User: How can a binder cover a site on the flagellar assembly protein FliW that mixes greasy side chains, backbone hydrogen-bonding groups and charged loops?

Target: MSIDLAFAIAPFGLEPIAQFTLAEVPGASGLFSLAGTGTTASGTTDPRLFVLDAAEHLPDYAPVVSDEQTTLLDLRDASEAMLLVVANPAESGTTVNLLAPIVVNARTGVGAQLILEDQDFPLRAVLARS

Starting minibinder: GISYKEMLKAILEFFKKIIEEDKGKDIAFQFVLSKEELEDFKKDLEKEFKLNFKDYKFVFYDKKVGDNYLVALILKRR

Here is the predicted structure of the unmutated complex.
């Protein structure tokens, strides 16, 4: 299953790509590929990131979203927000980027990567194995 | 948290698997480095690509966020 997303703020390093597809990774609950359509400023075509559903994997992660960010994403309430974190491999498991979550309006498919400059999160949080 | 060295090693091992499967696909990673880690990470990465990934290149962006750096790293074929 996949979902088409339109980014109001491109993921960092993937500018100016705005059109992405979020697709489930088979056999890995809550893990998705986030694949862009187009060419980045550096000439990379159709780049991919991997992201985790924070509601499933990080139930205590509660970043503060500003009123400006809420307006950018046309969020009517918190239930419309899908919260994703960029996932990276590690020998001890999976690490996640808590400083720059991706928030998607589940109603509209509009997304943005937010940078949380004033929130104190670990640099490279390790996802505990269930 | 893990060390940047452990993370870099895992990123490169993951990239080797992608290469071996002949998927030929660009992949992006995004993570946080401290100010103290940033230049050491770049040096380690440059060394690894020179020694072990001769047919490949990387694109590296960083952005200061408070006292730390948000990094985007794209690994790709030359």
């Amino acid at each position: 299953m996949s979902i088409d997303l339109a980014f109001a703020i491109a993921p960092f390093g993937l500018e100016p790509i705005a059109q992405f597809t979020l697709a489930e990774v088979p056999g890995a609950s809550g893990l998705f590929s986030l694949a862009g359509t187009g060419t980045t400023a550096s000439g990379t075509t159709d780049p991919r990131l991997f992201v985790l559903d924070a509601a499933e994997h990080l139930p205590d992660y509660a970043p503060v979203v500003s009123d400006e960010q809420t307006t950018l994403l046309d969020l009517r309430d918190a239930s419309e927000a899908m919260l994703l974190v960029v996932a990276n491999p590690a020998e001890s498991g999976t690490t996640v980027n808590l400083l720059a979550p991706i928030v998607v309006n589940a109603r509209t498919g509009v997304g943005a990567q937010l940078i949380l400059e004033d929130q104190d999160f670990p640099l490279r949080a390790v996802l505990a194995r269930s | 948290g893990i060390s940047y060295k452990e993370m870099l090693k895992a990123i490169l091992e993951f990239f080797k698997k992608i290469i071996e499967e002949d998927k030929g696909k660009d992949i992006a990673f995004q993570f946080v480095l401290s100010k103290e880690e940033l230049e050491d990470f770049k040096k380690d990465l440059e060394k690894e690509f020179k020694l072990n990934f001769k047919d490949y290149k990387f694109v590296f962006y960083d952005k200061k966020v408070g006292d730390n750096y948000l990094v985007a790293l794209i690994l790709k074929r030359r």

Reply: It has to bury nonpolar surface while giving polar groups partners to replace water. All structures and outcomes here are computed, not measured. Each mutant is made from, and compared with, the template, the best design so far.

User: Does G1D with Q30L weaken or strengthen the grip?

Reply: Neither, the predicted grip is essentially unchanged, so the template stays. Binder Asp1 loses glycine's backbone hydrogen bond to target Arg124. In the binder's first strand, Leu30 gives up glutamine's bonds to target Phe12 and Gln113 but adds a backbone bond to Asn97.

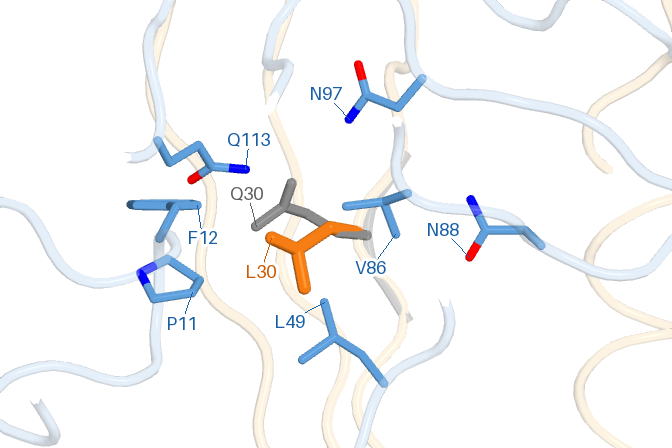
Q30L near target Phe12, Asn97 and Gln113, with the old side chain gray, the new orange and target residues blue. Each close-up shows one of several predicted models, with close polar atoms joined by dashes; the text counts only contacts that most of the models share.

User: Which way does V32L move binding?

Reply: Neither way, as modelled. Like valine, this first-strand leucine rests against target Leu99 and Leu123.

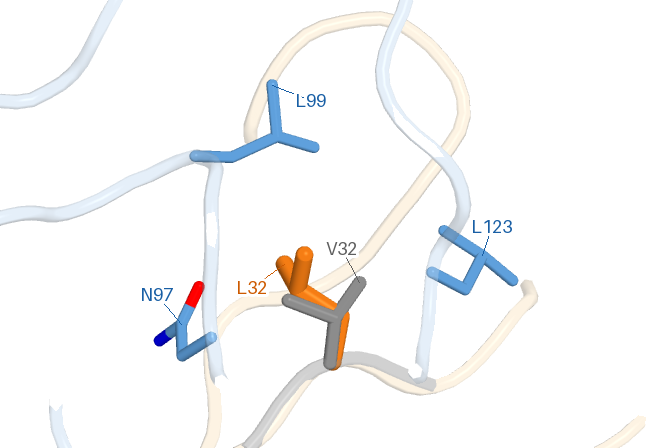
V32L beside target Leu99 and Leu123.

User: Does Q30N make it bind better?

Reply: No, predicted binding stays about the same. The shorter amide still bonds to target Gln113 and trades the Phe12 backbone for Asn97.

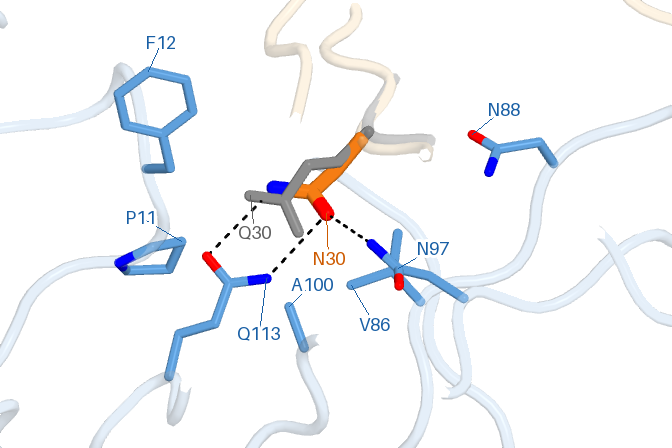
Q30N with target Phe12, Asn97 and Gln113.

User: Is A28D predicted to improve on the template?

Reply: No, it is a step backward. The binder's first-strand Ala28 pairs backbones with target Arg48 and touches Leu49. Aspartate loses both contacts and meets target Leu14, probably a poor neighbor for a charge.

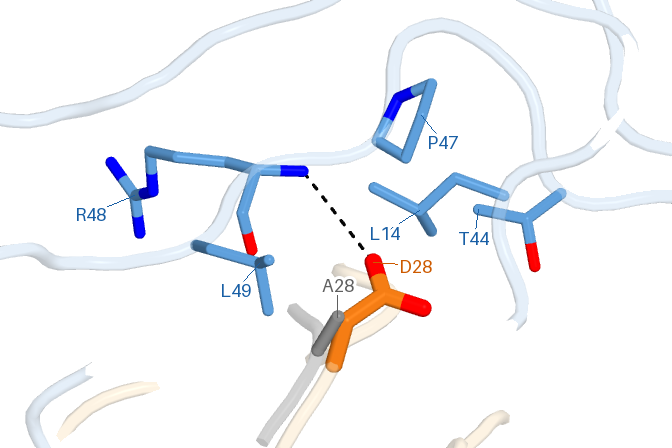
A28D among target Leu14, Arg48 and Leu49.

User: True or false: A10G with V32F would outperform the template.

Reply: True in the prediction, and both carry forward. Binder Phe32 keeps valine's contacts and adds target Asn97, while Gly10, in the binder's first helix, largely lets go of target Pro89 and Ala90. The larger ring may fill space better, but neither substitution is tested alone.

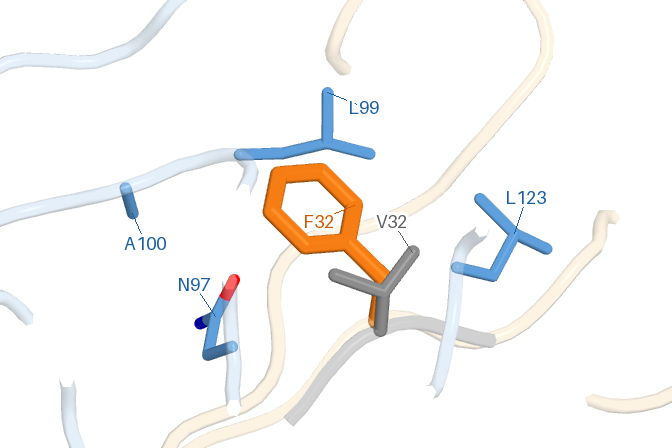
V32F beside target Asn97, Leu99 and Leu123.

User: Do F29S, Q30L and F31N together enhance affinity?

Reply: No, predicted affinity is diminished. Binder Ser29 loses phenylalanine's contact with target Pro89, and binder Leu30 swaps side-chain hydrogen bonds for packing. Although binder Asn31 bonds to target Asn88, stripping two aromatic rings from this strand may cost more.

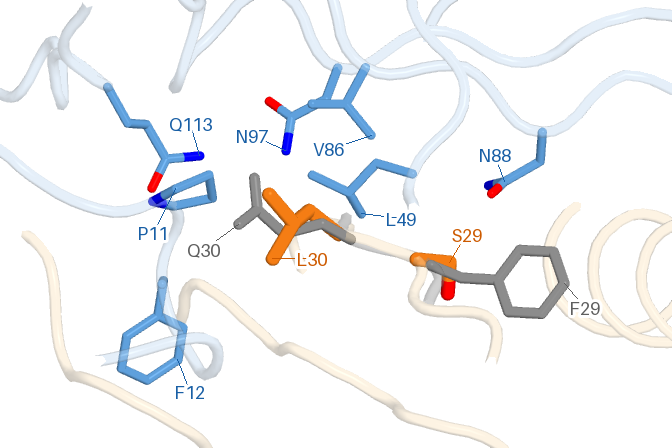
Q30L and F29S near target Leu49, Val86 and Asn88.

User: Does M7F with Y61E loosen or tighten the grip?

Reply: It loosens the modelled grip. The binder's helical Phe7 adds target Thr95, but its second-strand Glu61 loses tyrosine's contacts with target Gly13 and Ser42 and approaches Glu15. Charge repulsion may contribute.

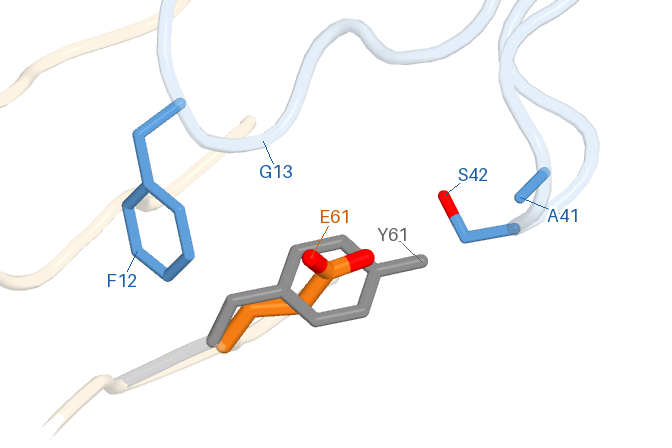
Y61E beside target Phe12, Gly13 and Ser42.

User: In which direction do E6Q, K25Q and Q30L take binding?

Reply: No shift is predicted. The binder's helical Gln6 removes a like charge near target Glu91, and its loop residue Gln25 still touches target Arg48. Binder Leu30 again exchanges polar contacts for nonpolar ones.

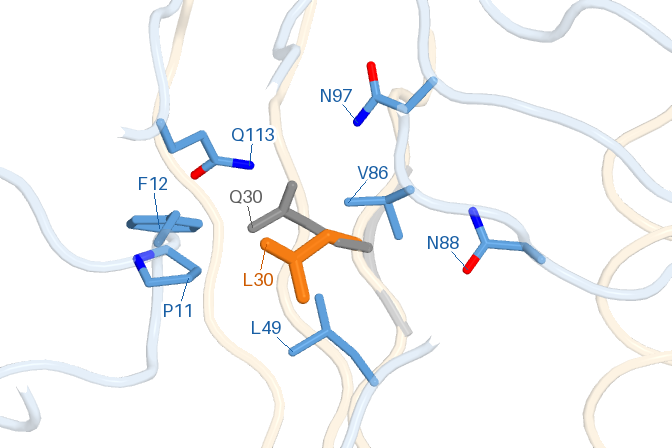
Q30L among target Pro11, Phe12 and Val86.

User: Does A72L help it bind?

Reply: No, computed binding is about level. This third-strand leucine reaches beyond target Phe12 to Gly13 and Leu14, without evident benefit.

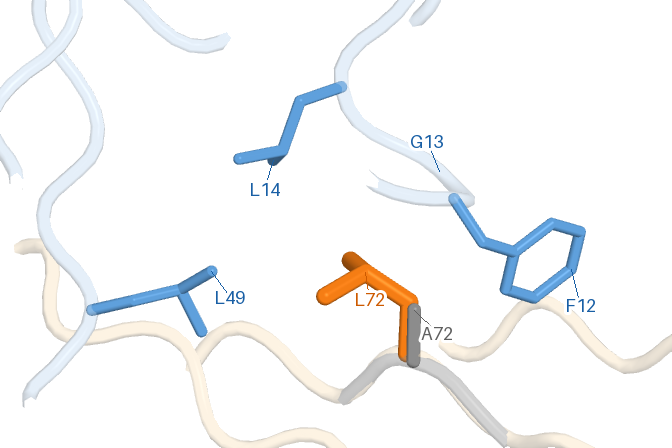
A72L beside target Phe12, Gly13 and Leu14.

User: Is G10D with D62S a predicted improvement?

Reply: No, it is roughly equal. Binder Asp10 settles against target Ala90, while binder Glu6 loses its backbone bond to target Glu91. Binder position 62, in the second strand, only grazes target Phe12 either way.

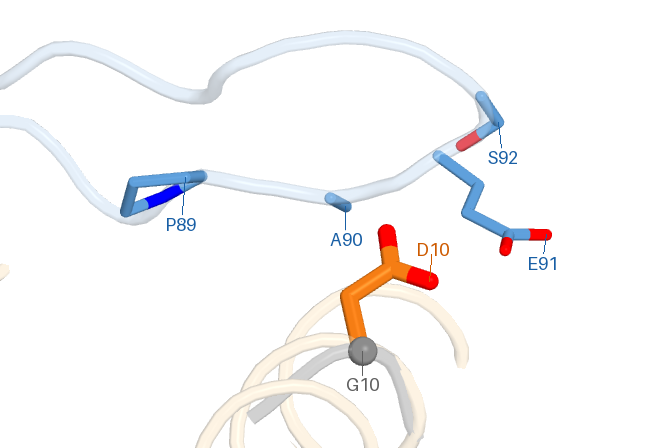
G10D near target Ala90 and Glu91.

User: True or false: D26K would beat the template.

Reply: True, it is predicted to bind better and becomes the template. This first-strand lysine keeps aspartate's contacts with target Thr44 and Arg48 and adds hydrogen bonds to Thr45. Its longer reach and donor group plausibly suit that loop's oxygens.

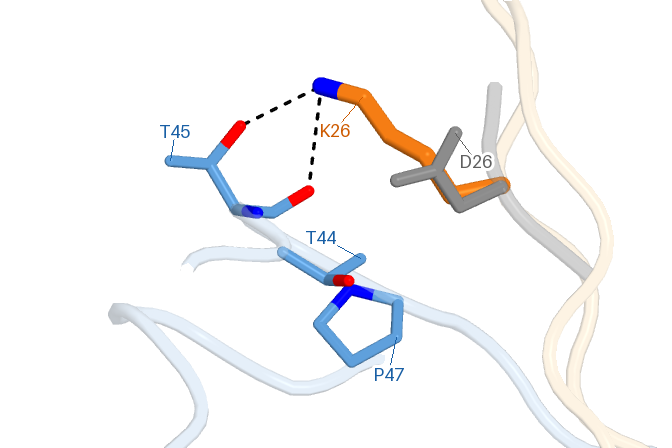
D26K beside target Thr44 and Thr45.

User: Does K76Q enhance affinity?

Reply: No, expected affinity is comparable. Like lysine, this third-strand glutamine touches and hydrogen-bonds to target Thr44, so the charge seems dispensable.

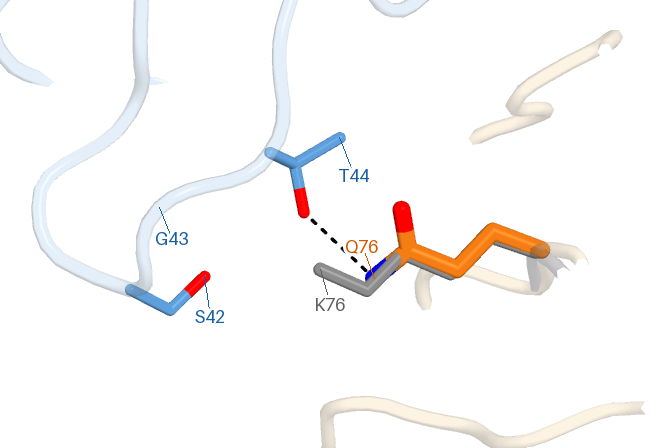
K76Q near target Thr44.

User: Do F29M, L70V and A72L weaken or strengthen the hold?

Reply: They weaken the predicted hold. The binder's smaller third-strand Val70 loses target Ile115. Binder Met29 still meets target Pro89, though binder Ile11 no longer does. Since A72L alone is neutral on an earlier template, suspicion falls on the other two.

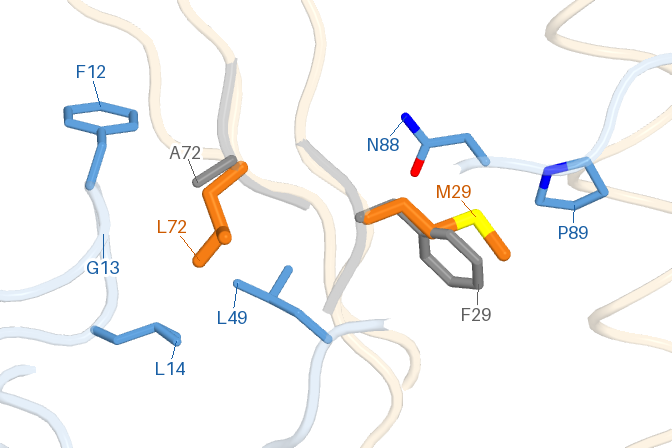
A72L and F29M with target Phe12, Leu14 and Pro89.

User: Does binding move up or down with K9Y?

Reply: Neither, as computed. This first-helix tyrosine still leans on target Glu91, and lysine's lost salt bridge there appears to matter little.

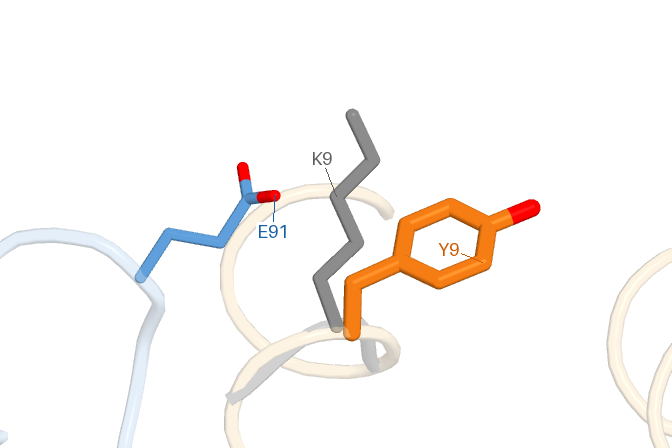
K9Y beside target Glu91.

User: Does Q30N with A72L bind better?

Reply: No, predicted binding is much the same. Binder Asn30 keeps bonds to target Asn97 and Gln113 but releases the Phe12 backbone. Binder Leu72 again adds target Gly13 and Leu14.

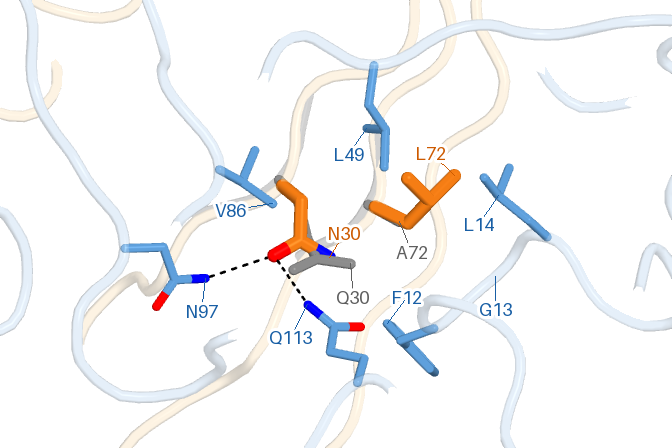
Q30N and A72L with target Phe12, Leu14 and Asn97.

User: Are G10L, Q30N and D62A together expected to improve on the template?

Reply: Yes, and all three carry forward. Unlike glycine, binder Leu10 nestles against target Ala90 and Ser92, with a backbone bond to Asn88. Binder Glu13 also gains contacts along that stretch. Binder Asn30 moves its backbone bond from target Asn88 to Asn97, while binder Ala62 stays peripheral. Leucine's packing is a plausible cause, but no mutant isolates it.

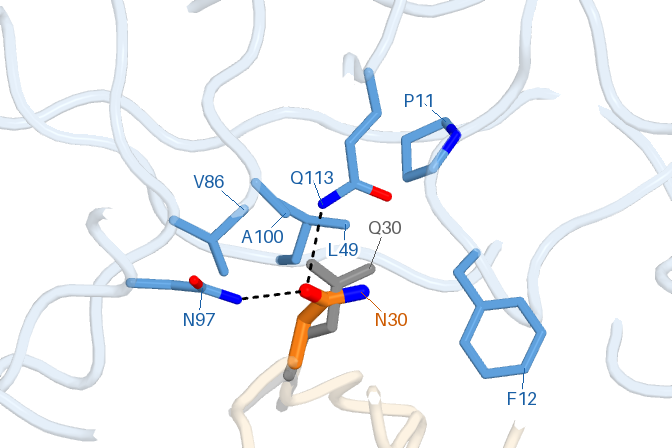
Q30N among target Val86, Asn97 and Gln113.

User: True or false: F14Y with E37W would outperform the template.

Reply: False, it is predicted to do far worse. In the binder's second helix, Trp37 forfeits glutamate's salt bridge to target Arg124 and finds no lasting partner. The binder's first-helix Tyr14 keeps target Phe50, Pro89 and Ala90 and adds Asn88. The lost bridge, a hydroxyl in nonpolar surroundings, or both could be responsible.

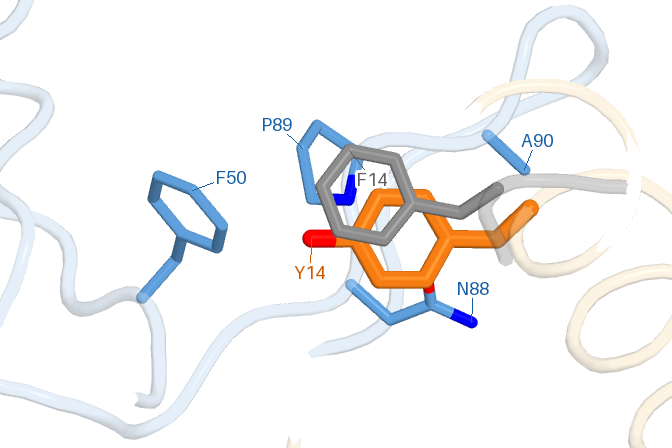
F14Y among target Phe50, Asn88 and Pro89.

User: Which design is best overall?

Reply: The one carrying A10L, D26K, Q30N, V32F and D62A. Its predicted binding is far better than the start's, and its interface is modelled with confidence.

Final design: GISYKEMLKLILEFFKKIIEEDKGKKIAFNFFLSKEELEDFKKDLEKEFKLNFKDYKFVFYAKKVGDNYLVALILKRR

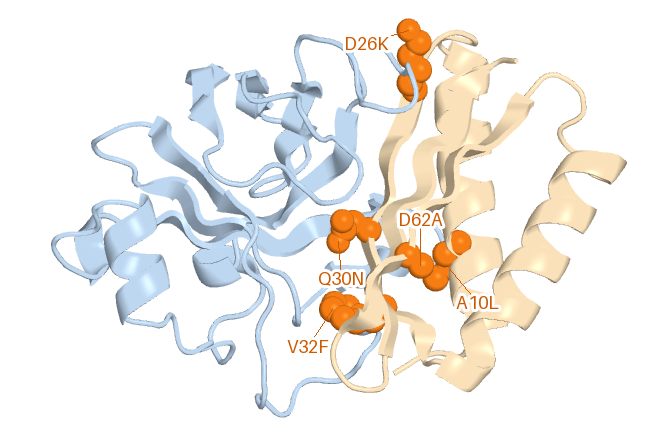
The final complex, with the target pale blue, the binder pale orange and side chains that differ from the start as orange spheres.

User: What does FliW want from a binder?

Reply: The predictions favor a binder strand, positions 26 to 32, held by backbone bonds to target Arg48, Asn97 and Arg124. Along it, they favor a long hydrogen-bond donor at 26, the only gain traced to a single substitution, and a small nonpolar residue at 28. Binder position 30 tolerates either amide or leucine.

An aromatic ring at binder position 32 and leucine at 10 each belong to improved combinations. Binder Phe14, Phe29, Tyr61 and Leu70 supply nonpolar packing, and Glu37 supplies an acid for target Arg124. All five seem worth keeping, though they are only ever changed in combinations.

The predictions discourage aspartate at binder position 28 and, less certainly, an acid at 61 or trimming the strands' large nonpolar side chains. Extra contact alone, as with binder Leu72, does not ensure better predicted binding.